Side-chain swaps in a minibinder against a bacterial OmpH family outer membrane protein

The target was a bacterial outer membrane protein of the OmpH family.

Target sequence: MLNRKMLYLALLTFFTLAGVASAWAEDSKPLGVLDSRRIMEEYEAAKDALTQYQKFIRELELEVRGKEEELSSLMEEYESQKLLLGGEALKAKGQALEQKKAEYLQFQETLEQRAEAEYRTRITPITDQVQTIVERLGKEKGFGLIIDIGTLNVLYLDPGQDITNDVLSALARGDD

Starting binder sequence: MSLREEFLEMGEKSNASPLEFGMAFLKALKQEARETGMSKEEVQDELIAFRLELRRRRRRRRRR

All structures and binding outcomes described here were predicted by computation rather than measured.

The first candidate was L47F, in the binder's third helix, where leucine lay against target Y104, L105 and Q108. The swap left a stronger predicted binder and became the baseline. Phenylalanine met the same residues, and its broader ring probably covered this largely nonpolar patch more fully. Binder R55 also came up against target R65.

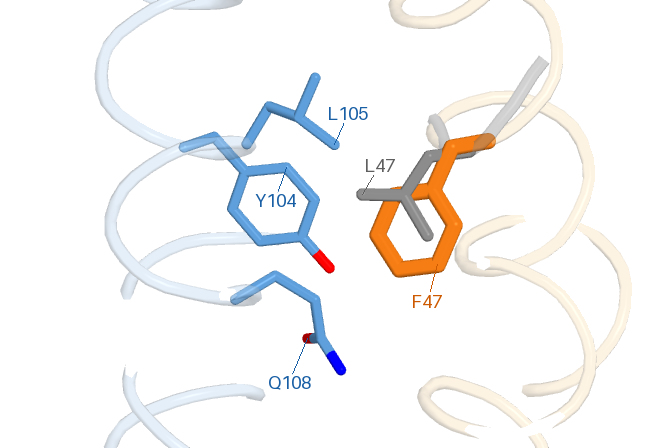
L47F beside target Y104, L105 and Q108, with the old side chain gray, the new one orange and target residues blue, as in the other close-ups. Throughout, dashed lines are the polar contacts of just the one model drawn; a bond that most other predictions lack is treated as absent in the text.

R59E reversed a charge farther along that helix, where the arginine had no lasting target contact. Predicted binding was flat, and the baseline stood. The glutamate only grazed target R65, apparently too lightly to matter, while binder R62 drew near the same positive residue.

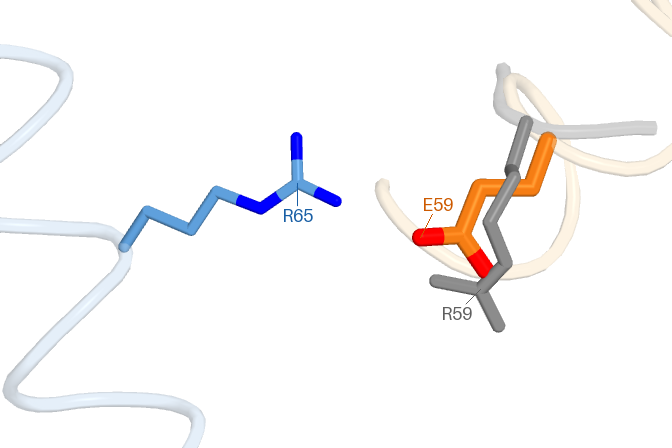
R59E with target R65.

E20L replaced a second-helix glutamate that did not consistently reach the target. Modelled binding was enhanced, and the swap joined L47F in the baseline. The leucine settled against target I57, probably extending the hydrophobic interface through a previously idle position.

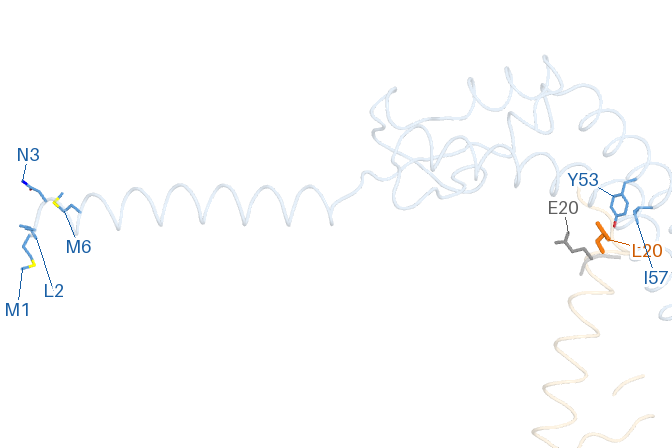
E20L with target Y53, I57 and the N-terminal M1, L2, N3 and M6.

R59E was tried again on this baseline, in which R59 still lacked a target partner. The variant was predicted to bind as before and was not kept. E59 found no partner either, and a hydrogen bond from binder R51 to target Q108 brought no evident benefit.

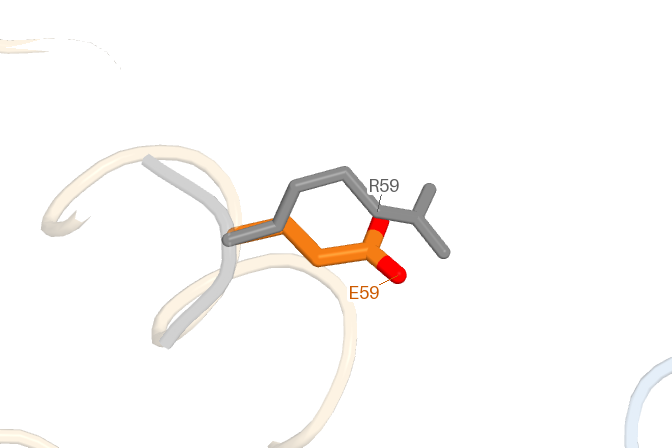
R59E, with no target residue near enough to draw.

D45W exchanged a third-helix aspartate that formed a salt bridge with target K101 and sat near the like-charged target E98. The swap appeared to compromise predicted binding severely and was dropped. Tryptophan lay against target M75 and K101, but the binder shifted: its L26 left target L105, its Q44 left A102, and its K30 switched from E109 to E112. The bulky ring probably disturbed the fit, besides costing the salt bridge.

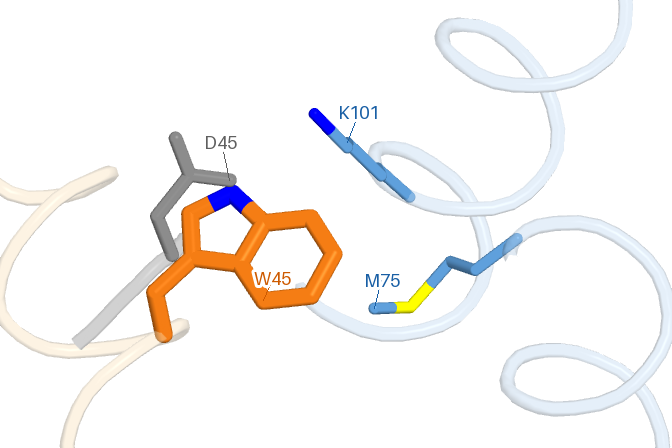
D45W with target M75 and K101.

R55L removed a third-helix arginine that paired with target E69 while lying close to target R65. The predicted advantage went to the baseline. Leucine merely brushed target E61 and E68, and a contact gained between binder L19 and target I57 did not compensate. This acidic stretch seemed to suit a long positive side chain, despite the neighboring arginine.

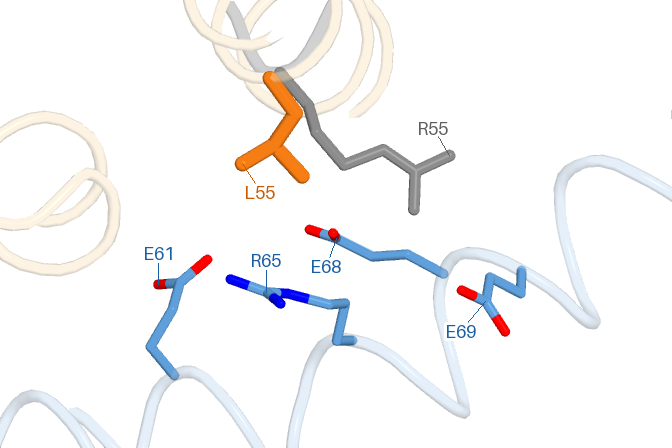
R55L with target E61, R65, E68 and E69.

F47Y added a hydroxyl to the ring resting on target Y104, L105 and Q108. It left an equally good binder in the prediction, and phenylalanine was retained. Tyrosine kept this packing and hydrogen-bonded to Q108. The ring was likely what mattered, since a new hydrogen bond may only repay the cost of displacing water.

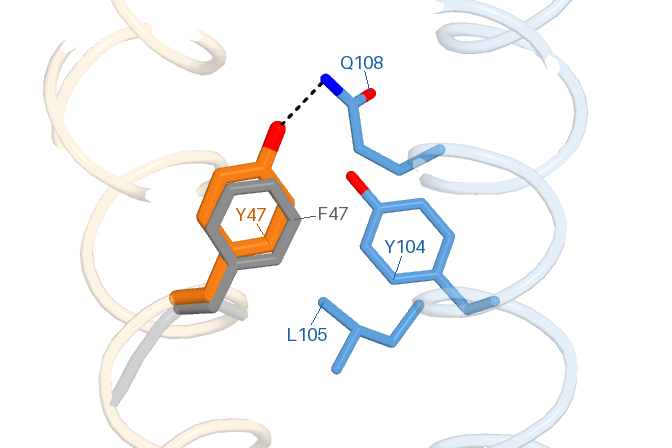
F47Y with target Y104, L105 and Q108.

L19A shortened a second-helix leucine that touched target L60 and L111 and hydrogen-bonded through its backbone to target E61. Computed binding was down, so leucine stayed. Alanine kept the backbone bond but reached neither target leucine, probably leaving a hydrophobic gap. New contacts from binder M23 to target L111 and binder K27 to target E112 did not make up the loss.

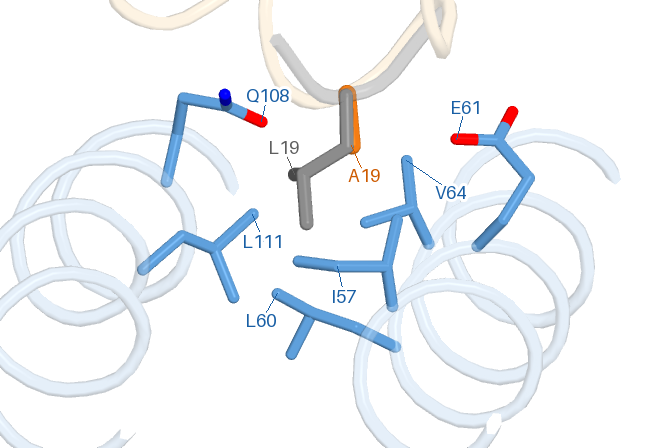
L19A with target I57, L60, E61, V64, Q108 and L111.

M23R put a charge on the second helix where methionine lay across target E112 and A115. Predicted binding was greatly diminished, and the swap was discarded. Arginine formed a salt bridge with E112 but lost A115, and binder P18 came away from target E61. The site probably depended on close nonpolar packing that an ion pair could not replace.

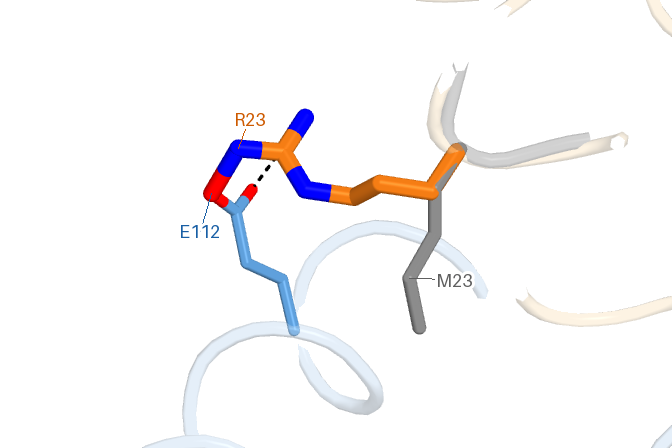
M23R with target E112, the old binder laid onto the new pose.

Q44R changed a third-helix glutamine that rested on target A102 and L105. With this swap adopted into the baseline, the binder was expected to bind more tightly. Arginine gave up A102, kept L105, lay along target K101 and formed a salt bridge with target E98, while binder D45 was no longer close to E98. The new ion pair and the eased repulsion between acids plausibly outweighed having a positive charge beside K101.

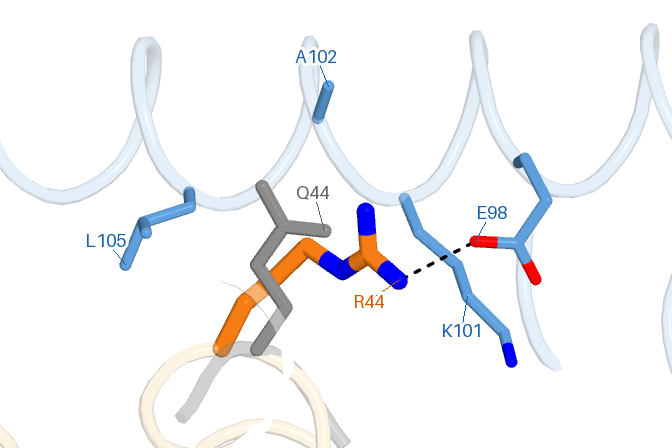
Q44R with target E98, K101, A102 and L105.

E32Q neutralized a second-helix glutamate with no regular target contact. The swap appeared neutral in the model and was not carried forward. Glutamine likewise stayed clear of the target, suggesting that this charge had little bearing on the interface.

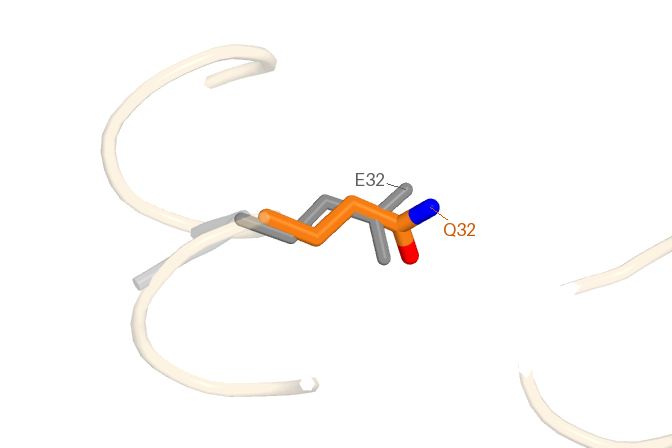
E32Q, with no target residue in drawing range.

S17P altered a loop serine, just before the second helix, that skimmed target I57 and E61. Against the baseline, the prediction was a tie, and serine remained. Proline rested more firmly on I57, but the contacts did not explain why this brought no gain.

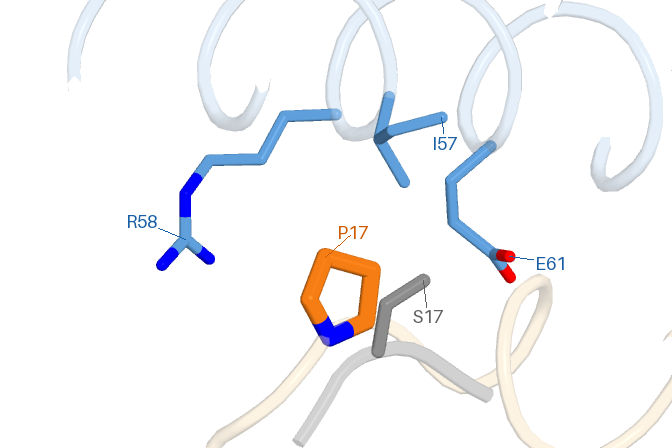
S17P with target I57, R58 and E61.

R56K traded one basic residue for another at a third-helix position that did not engage the target. It left a binder of about equal predicted strength and was set aside. Lysine also made no steady contact, as might be expected of a conservative swap outside the interface.

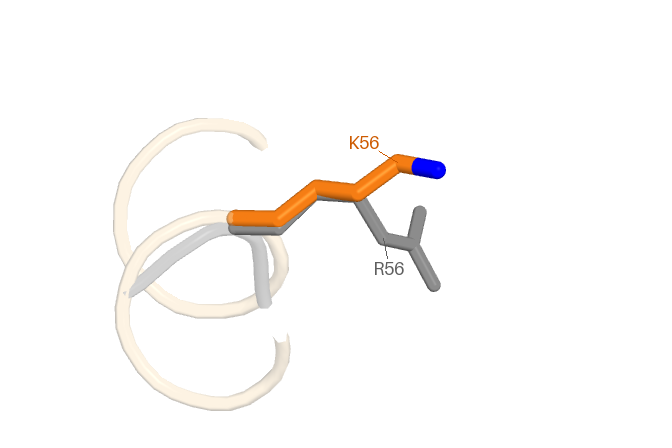
R56K, with no target residue close enough to show.

L19K returned to the leucine that, in this baseline, touched target L60 and made the backbone hydrogen bond to target E61. Predicted binding was sharply down, and the baseline held. Lysine reached target L111 but lost both earlier contacts. Binder P18, L20 and M23 also parted from target E61, I57 and A115, respectively, although binder R51 gained a hydrogen bond to target Y104. A charge in this hydrophobic site probably unseated the neighboring residues too. Together with L19A, this suggested a need for both bulk and nonpolar character.

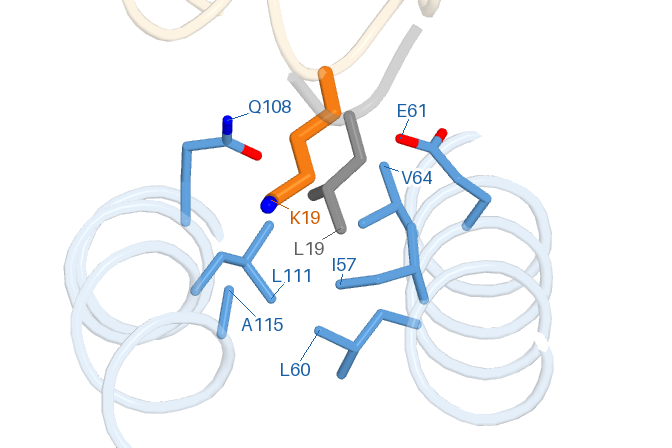
L19K with target I57, L60, E61, V64, Q108, L111 and A115.

R59E was then applied to the baseline carrying Q44R, where R59 again had no persistent target contact. Modelled binding was preserved, and the swap was not adopted. The glutamate remained unpaired, so this position seemed indifferent to the sign of its charge in every background tried.

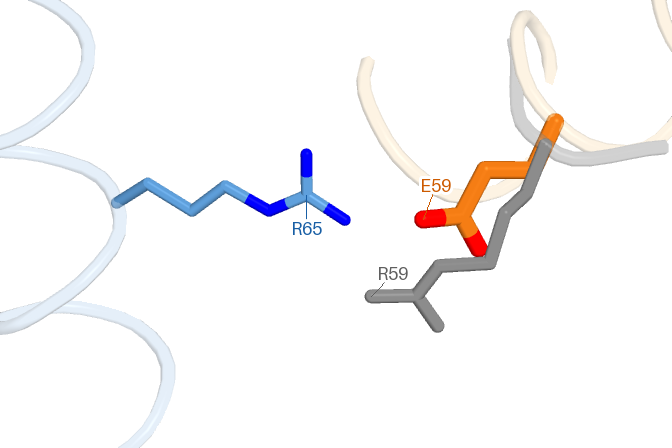
R59E with target R65.

S39T added a methyl group to a serine that lay clear of the target, in the loop before the third helix. The variant was predicted to bind as before, and the baseline was unchanged. Threonine made no lasting contact, and the separation of binder R55 from target R65 had no apparent effect.

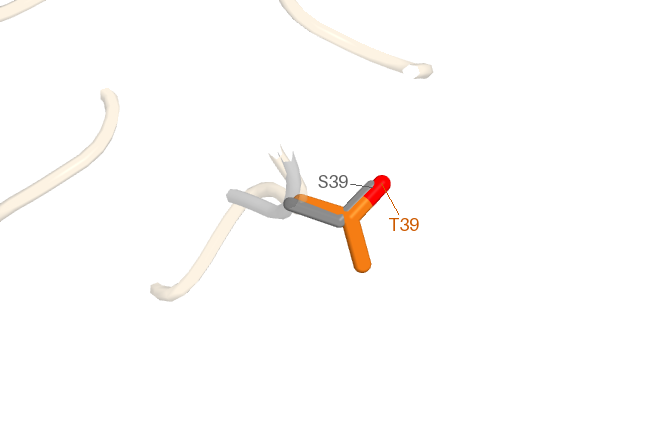
S39T, with no target residue near enough to draw.

L52H replaced a third-helix leucine nestled against target E68, S72 and M75. The swap appeared to weaken predicted binding and was rejected. Histidine held none of these contacts, probably because its flat, more polar ring fitted the surface beside M75 less well.

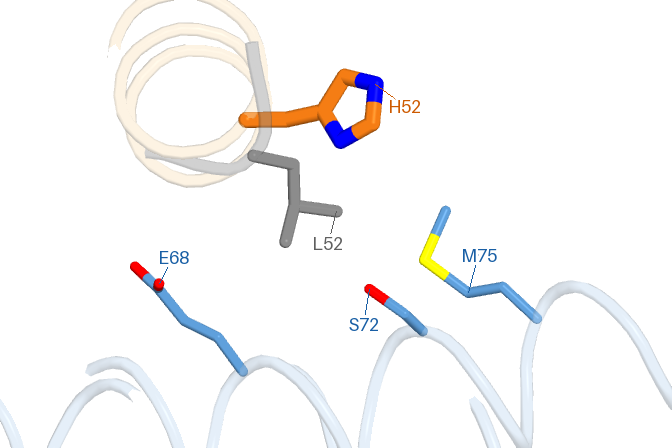
L52H with target E68, S72 and M75.

I48Q changed the isoleucine one helical turn earlier, which was seated among target L71, K101 and Y104. The prediction favored the baseline, which was kept. Of those partners glutamine retained only Y104, and the binder moved. Its P18, M23 and R44 lost target E61, E112 and E98, respectively, while its L19, M23 and R44 picked up E61, L111 and Y104. The branched nonpolar side chain had likely anchored the helix in a way that an amide could not.

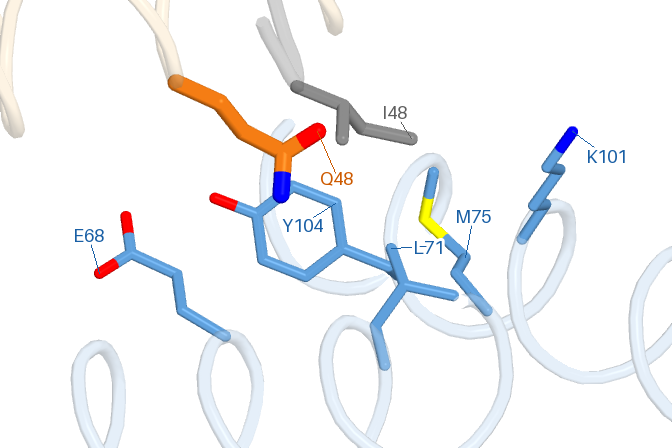
I48Q with target E68, L71, M75, K101 and Y104.

The best design overall was E20L/Q44R/L47F. It was predicted to bind far better than the starting design, with a confidently modelled interface.

Final binder sequence: MSLREEFLEMGEKSNASPLLFGMAFLKALKQEARETGMSKEEVRDEFIAFRLELRRRRRRRRRR

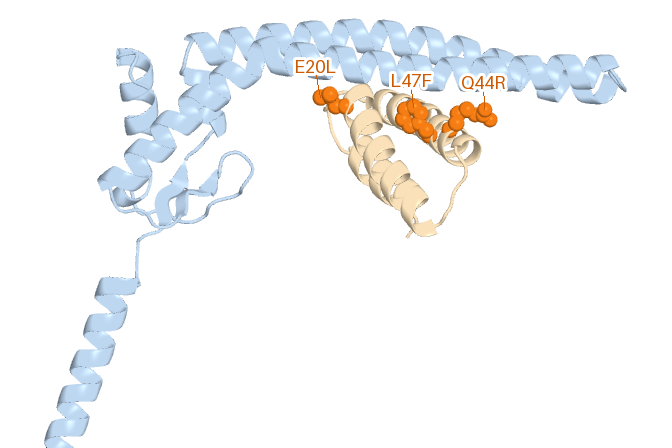
The whole final complex, with the target pale blue, the binder pale orange and the side chains that differ from the start as orange spheres.

For this target, the predictions favored nonpolar packing from two binder helices, flanked by complementary charges. On the second helix, they favored leucine at 19 against target L60, leucine at 20 against I57 and methionine at 23 across E112 and A115. On the third, they favored an aromatic ring at 47, phenylalanine or tyrosine alike, over target Y104, L105 and Q108, with isoleucine at 48 against L71, K101 and Y104 and leucine at 52 beside M75.

Among charged positions, the predictions favored binder R44 facing target E98, binder D45 facing K101 and binder R55 facing E68 and E69. Binder K30 and R51 also paired with target glutamates in the final model, but neither was varied. The changes to avoid were a small side chain at 19, a positive charge at 19 or 23, polar replacements at 48 or 52, and hydrophobic replacements for the charges at 45 or 55. The swaps tried at binder positions 17, 32, 39, 56 and 59 made little predicted difference.